# Reading a nanobody interface with Shigella RfbJ, swap by swap

The starting design is a 121-residue nanobody modelled against protein RfbJ from Shigella flexneri. The target sequence may represent one domain of that protein.

Target: MYHSFNIAVIIPCYNEQKAIAKVINDFKTNIPTASIYVFDNNSTDSTAQVAEDAGATVHSVPLKGKGNVVRRMFSDVDADIYLMVDGDDTYDASSAPEMINHLIKNQLDMVVGCRQENGDQNTYRKGHR

Starting nanobody: EVQLVESGGRLVRTGGSLRLSCAASGDTSIIIMYGWFRQAPGKEREVVAKIDSGSGYTWHADFVKGRFTISRDNAKNTVYLQMNSLKPEDTAVYYCAALSALGKNAKKIHWGQGTQVTVSS

Backbone model:
Amino acid sequence: MYHSFNIAVIIPCYNEQKAIAKVINDFKTNIPTASIYVFDNNSTDSTAQVAEDAGATVHSVPLKGKGNVVRRMFSDVDADIYLMVDGDDTYDASSAPEMINHLIKNQLDMVVGCRQENGDQNTYRKGHR
Amino acid sequence: EVQLVESGGRLVRTGGSLRLSCAASGDTSIIIMYGWFRQAPGKEREVVAKIDSGSGYTWHADFVKGRFTISRDNAKNTVYLQMNSLKPEDTAVYYCAALSALGKNAKKIHWGQGTQVTVSS
């Protein structure tokens, strides 16, 4: 289901040189069709270079705050669905395919008036009707 | 689901003005940002202007700064692009876009069908 969508993984990052490569590789494994973008908040360590070497596209966002990352991704990243995750290896990338498929399915349920109530996960809008 | 319908595109002369409208419908409460994009023949789509739904902050690309203004009518769920001092280089299909929050981590972009703006010499 998510394979028909252009997925971008968006990773805001500051001084995560030790974790960022694993985060990138975990998402490459679990969502192989996704494009991976690191938004570097002017790191003082090797974060940007480590991210680039791991195969992510690196953008510099010197202004603090995830809102500035959202504005830049909206402008600069061409995708259908954006998945924002932290660069500190706290998000379980193996859960992402099912979460994305769930969000897509709920969008279809809202269109046809079907209703589903799931427990909270990352993010989920309950269908209506 | 969010639906976007643009209107207002037409033929105008160089130096003229035009206002585009984008009516949003459906679950508009989850929209966090609106934008206007454009695509000229043979070119990639490019961002023109953006507006945050919550804060109302606006951003305009340098190539339109001082000429175009994005605005929003909260009561009508409508976003506008006021285009002044139009140039032939502004000829393009203009698209409205909305970014919706599907929670903390996932966001989805929604596109309108586009409206043609043609600026004659």
């Amino acid at each position: 289901m998510y394979h028909s969508f252009n997925i971008a993984v968006i990773i805001p990052c500051y001084n995560e040189q030790k974790a960022i490569a694993k985060v990138i590789n975990d998402f490459k494994t679990n969502i192989p069709t996704a494009s991976i973008y690191v938004f570097d908040n002017n790191s003082t360590d090797s974060t940007a270079q480590v991210a680039e070497d791991a195969g992510a596209t690196v953008h510099s966002v010197p202004l603090k705050g995830k809102g500035n990352v959202v504005r830049r991704m909206f402008s600069d990243v061409d995708a259908d669905i954006y998945l924002m995750v932290d660069g500190d290896d706290t998000y379980d990338a193996s859960s992402a395919p099912e979460m994305i498929n769930h969000l897509i399915k709920n969008q279809l349920d809202m269109v046809v008036g079907c209703r589903q109530e799931n427990g909270d996960q990352n993010t989920y809008r309950k269908g209506h009707r | 689901e969010v639906q976007l319908v643009e209107s207002g595109g037409r033929l105008v002369r160089t130096g003229g003005s035009l206002r585009l409208s984008c009516a949003a419908s459906g679950d508009t409460s989850i929209i966090i940002m609106y934008g206007w994009f454009r695509q000229a023949p043979g070119k990639e789509r490019e961002v023109v202007a953006k507006i945050d739904s919550g804060s109302g902050y606006t951003w305009h690309a340098d190539f339109v700064k001082g000429r175009f203004t994005i605005s929003r009518d909260n009561a009508k769920n409508t976003v506008y692009l006021q285009m002044n001092s139009l140039k032939p280089e502004d000829t393009a299909v203009y698209y409205c876009a909305a970014l919706s929050a599907l929670g903390k981590n996932a966001k989805k972009i929604h596109w309108g069908q586009g409206t043609q703006v043609t600026v004659s010499s």

All structures and outcomes here are computed, not measured. Numbering runs sequentially along each chain, with no antibody scheme.

The nanobody gathers M33, F37, K50, A97, L99 and I109 around the target's helical F74. Its CDR3 loop forms backbone-to-backbone hydrogen bonds with target D80, Y82 and M84, while binder D52 and R45 make salt bridges to target R71 and D78, respectively. Each step swaps binder residues in the current lead, the best design so far.

## Step 1: I30→K and K107→F

I30, in CDR1, has no lasting target contact. K107, in CDR3, lies against target M73 and M84 and shares a backbone bond with Y82.

The pair scores above the start and becomes the current lead. F107 keeps those contacts and adds packing with target V70 and Y82, while K30 stays free. An aromatic ring probably suits this nonpolar patch better than a charged lysine, though neither swap is tested alone.

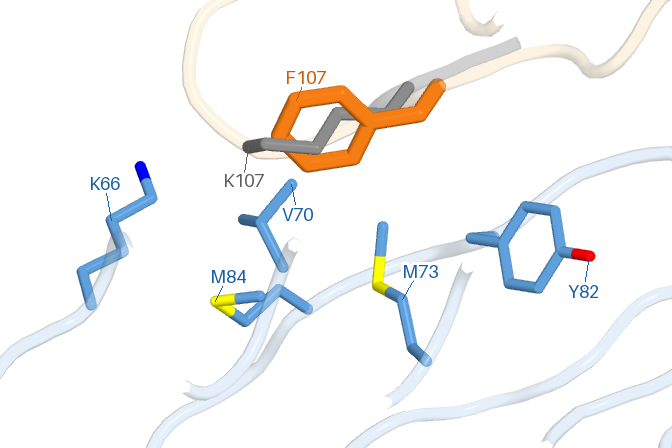
Binder K107→F beside target V70, M73, Y82 and M84, with the old side chain gray, the new one orange and target residues blue. Only one of the repeated predictions is pictured each time, with dashes for its possible hydrogen bonds; the text follows the consensus of the predictions, so the two can differ.

## Step 2: Y34→M

Y34, in CDR1, only grazes target F74.

The variant scores about level with the current lead and is set aside. Methionine makes equally little contact, suggesting that the tyrosine ring contributes little to the interface.

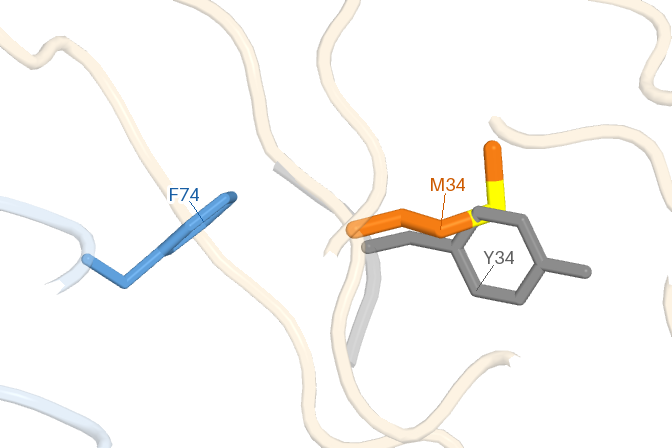
Binder Y34→M near target F74.

## Step 3: N105→K and I109→K

In CDR3, N105 hydrogen-bonds to target K66 and meets M84 through packing and a backbone bond. Binder I109 rests against target F74, D80 and Y82, pairing backbones with D80.

Predicted stability hardly changes, so the current lead stays. K105 forms a salt bridge with target D86, and binder K109 hydrogen-bonds to target Y82 and the backbones of F74 and V77. Binder R45 loses its salt bridge, so gains and losses may cancel.

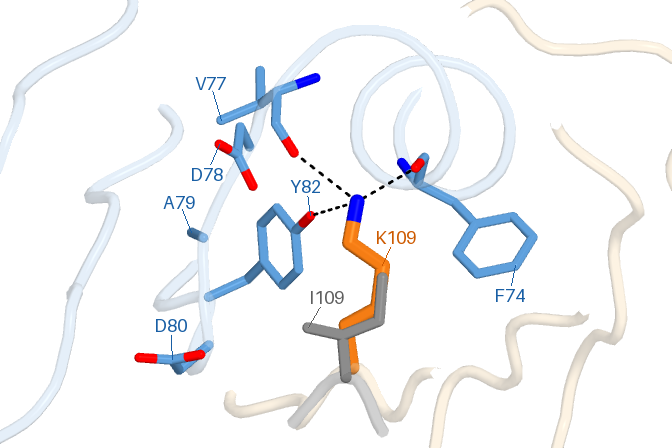
Binder I109→K among target F74, V77, D80 and Y82.

## Step 4: N105→L

N105, the partner of target K66 and M84, now changes alone.

The result is roughly a tie, and asparagine remains. Leucine gives up the bond to target K66, reaches Y91 and preserves the backbone bond with M84. The main chain may matter more here than the side chain.

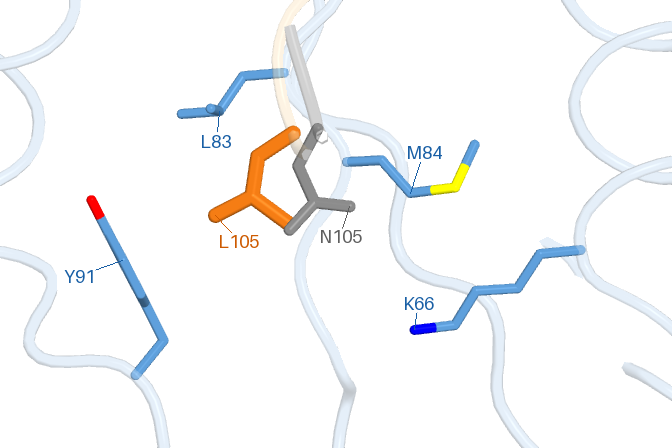
Binder N105→L with target K66, M84 and Y91.

## Step 5: L99→I and L102→I

Both leucines belong to CDR3. The first sits against target F74 and Y82, the second against target L103.

Together the swaps are predicted to destabilize the complex, and they are dropped. I99 keeps its partners and adds target V70, but binder I102 only skims target L103. Isoleucine branches closer to the backbone, which may fit poorly at either position.

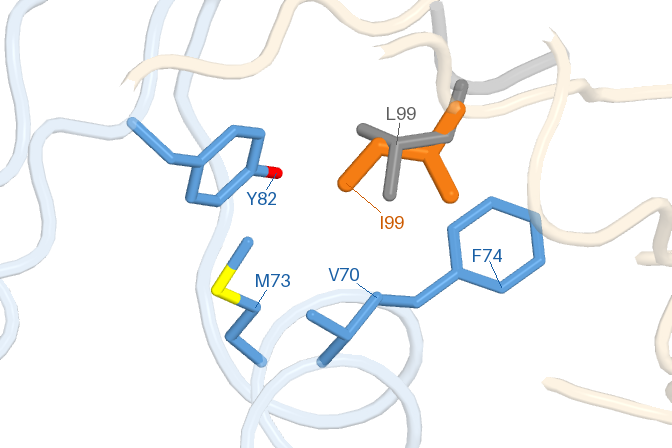
Binder L99→I beside target V70, F74 and Y82.

## Step 6: D27→W and L102→N

D27, in CDR1, brushes target M110, while binder L102 leans on target L103.

This variant scores below the current lead and is not kept. W27 settles against target M110, and binder N102 still meets target L103. Placing a polar amide against that leucine may cost more than the tryptophan contact returns.

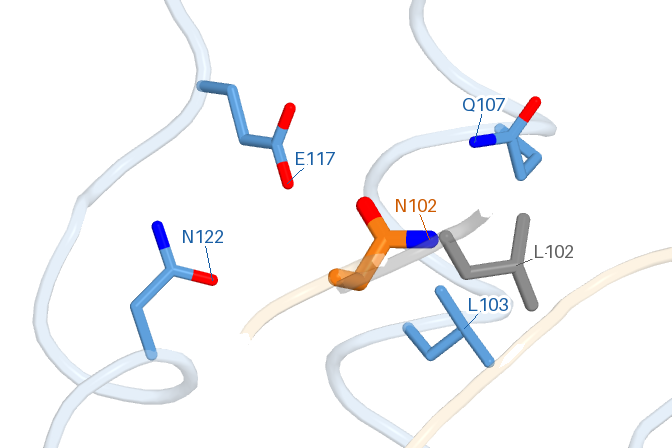
Binder L102→N near target L103 and Q107.

## Step 7: M33→I and L102→S

M33, in CDR1, contacts target R71 and F74. Binder L102 covers target L103.

A slight destabilization is predicted, leaving the current lead in place. I33 adds target V70 to its partners, whereas binder S102 scarcely reaches target L103. Lost nonpolar contact is a plausible cause, although the swaps cannot be separated.

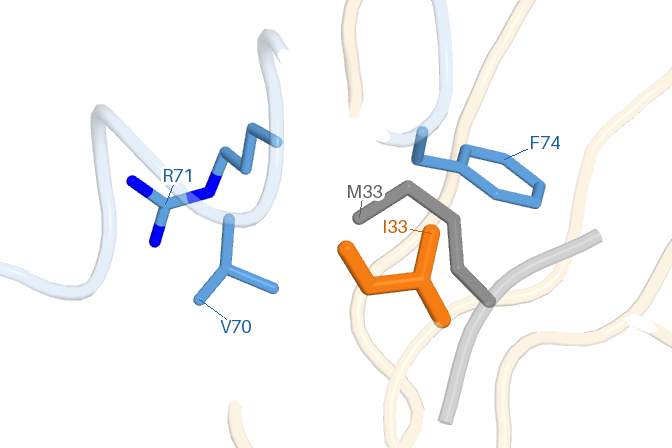
Binder M33→I with target V70, R71 and F74.

## Step 8: D52→Q and N105→M

D52, in CDR2, forms the salt bridge with target R71. Binder N105 bonds to target K66 and M84.

The pair scores slightly below the current lead and is discarded. M105 retains the backbone bond and nestles among target L83, Y91 and M99, but neutral binder Q52 hardly meets target R71. Since position 105 tolerates other side chains, the missing charge pair is the likelier cost.

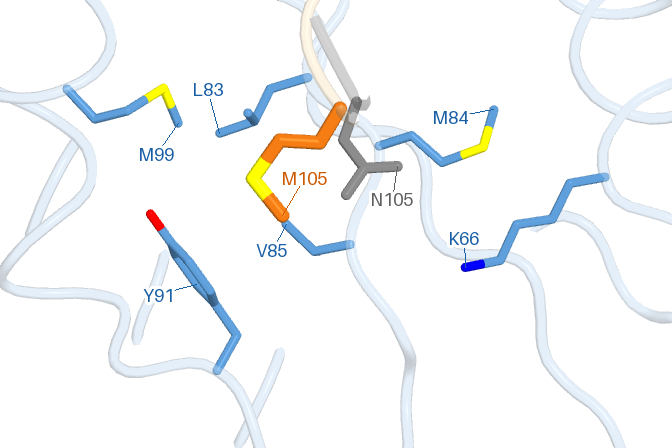
Binder N105→M among target L83, M84, Y91 and M99.

## Step 9: Y57→Q and L102→E

Y57, in CDR2, lightly touches target R71, and binder L102 sits against target L103.

The variant scores far below the current lead, and neither swap survives. Q57 has no lasting contact. E102 gains a backbone hydrogen bond to target N122 but brings its negative charge near target D120. Repulsion and lost nonpolar packing probably contribute, and removing the tyrosine may too.

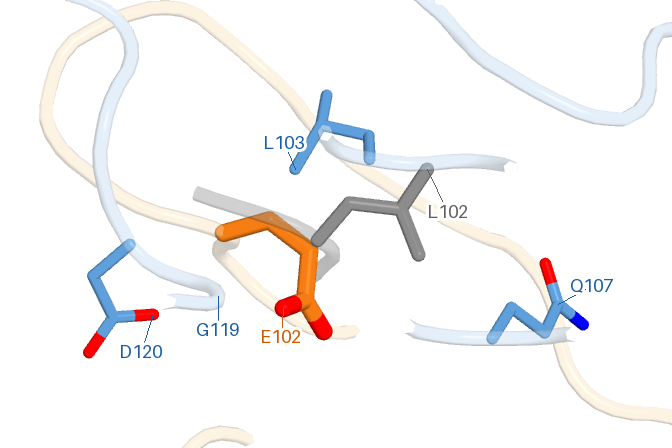
Binder L102→E near target L103, Q107 and D120.

## Step 10: S100→H and A106→R

Within CDR3, S100 makes no consistent target contact, and A106 just reaches target Y82 and L103.

These swaps are predicted to destabilize the complex greatly, so the current lead stands. H100 remains free, while R106 presses against target L83, M99 and L103. Elsewhere, binder L99 loses target Y82, and binder R45 leaves its salt bridge and sits near the like-charged target R129. The larger side chains may be shifting the whole fit.

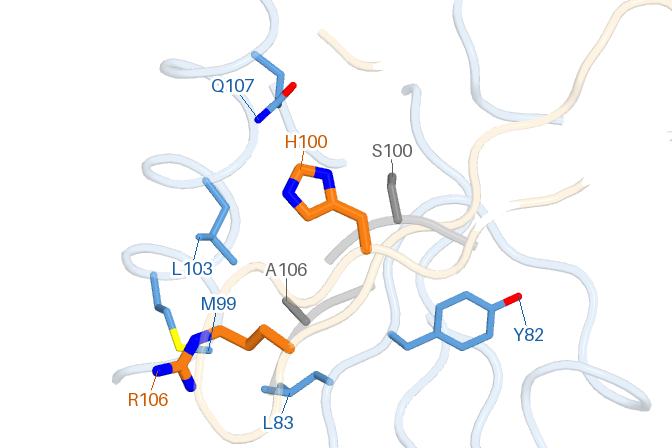
Binder A106→R and S100→H with target Y82, L83, M99 and L103.

## Step 11: G54→S and I109→K

G54, in CDR2, has no regular target partner. I109 lies against target F74, D80 and Y82.

Scoring slightly above the current lead, this variant takes its place. K109 keeps the backbone bond to target D80 and again hydrogen-bonds to F74, V77 and Y82, while binder S54 stays free. Those bonds may help, but the same lysine brings no net gain in step 3, so the cause is uncertain.

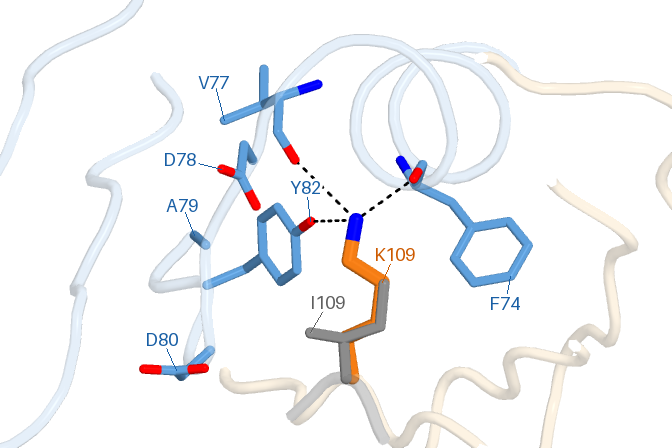
Binder I109→K beside target F74, V77, D80 and Y82.

## Step 12: K109→I

K109, with its hydrogen bonds to target F74, V77 and Y82, returns to isoleucine while binder S54 stays.

The two versions score about the same, and the current lead keeps lysine. Isoleucine preserves packing with target F74 and Y82 and the backbone bond to D80. These shared features appear to matter more than lysine's extra bonds, so the contacts leave the small gain in step 11 unexplained.

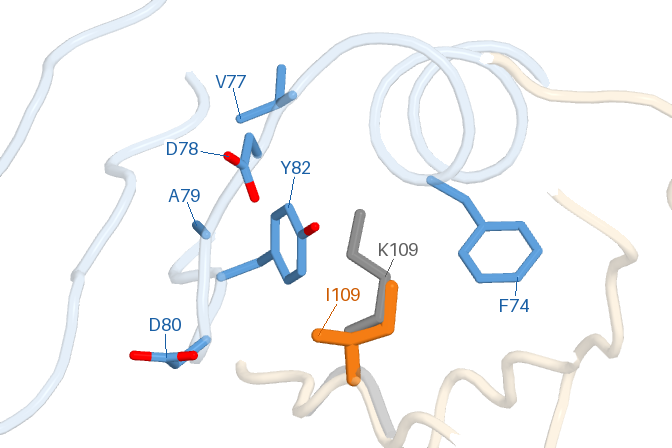
Binder K109→I with target F74, V77, D80 and Y82.

## Step 13: N105→G

N105 still hydrogen-bonds to target K66 and both touches and pairs backbones with M84.

Removing its side chain is predicted to stabilize the complex slightly, and G105 joins the current lead. Glycine retains only the backbone bond to target M84, while binder F107 regains the contact with target V70 lost in step 11. Glycine's freedom of backbone angles may let the loop settle more comfortably.

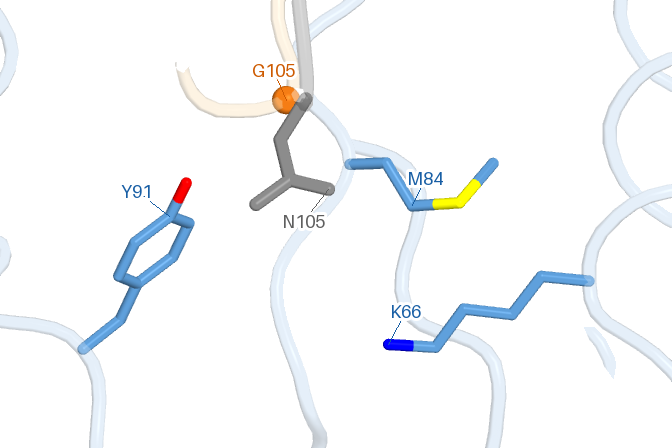
Binder N105→G near target K66, M84 and Y91.

## Step 14: G35→S and L102→I

G35, in CDR1, makes glancing contact with target F74. Binder L102 now rests against target L103 and Q107.

The combination scores below the current lead and is left behind. I102 keeps both partners. S35 contacts target F74, but binder F37 and K50 lose their packing against that ring. Serine may crowd a well-filled space, though a cost from isoleucine cannot be excluded.

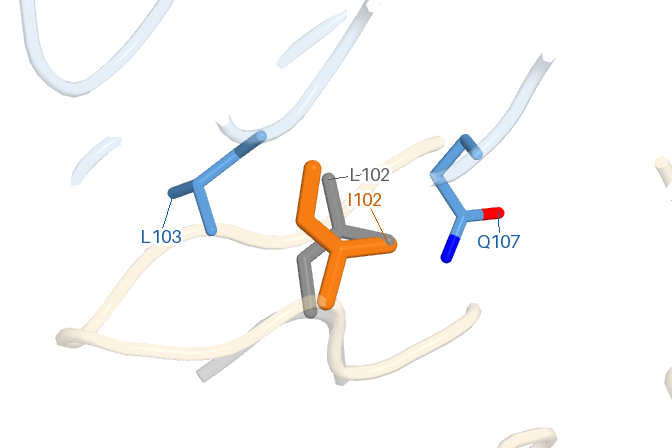
Binder L102→I beside target L103 and Q107.

## The resulting design

The best design of the series is: EVQLVESGGRLVRTGGSLRLSCAASGDTSKIIMYGWFRQAPGKEREVVAKIDSSSGYTWHADFVKGRFTISRDNAKNTVYLQMNSLKPEDTAVYYCAALSALGKGAFKKHWGQGTQVTVSS

It carries I30→K, G54→S, N105→G, K107→F and I109→K. It scores far above the start, and its interface is predicted with confidence.

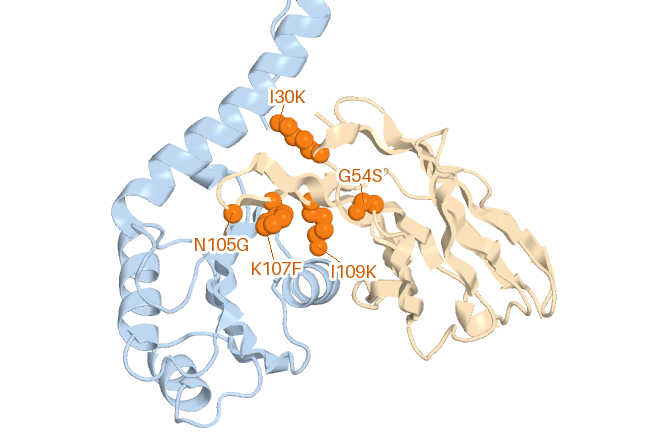
The whole final complex, with the target pale blue, the binder pale orange and side chains that differ from the start as orange spheres.

## What this target wants from a binder

The predictions favor a close enclosure of target F74 by binder M33, F37, K50, A97 and L99, together with backbone bonds from binder positions 105, 107 and 109 to target M84, Y82 and D80. Along that stretch of the binder, they favor phenylalanine at 107, give glycine a small edge at 105, and accept lysine or isoleucine at 109.

They also support keeping leucine at binder position 102 against target L103, an acid at binder position 52 opposite target R71, and small residues at binder positions 35 and 106, although this evidence comes from paired swaps. Every variant that replaces binder L102 scores lower. The combinations most worth avoiding put a negative charge there while removing binder Y57, or add bulk at binder positions 100 and 106.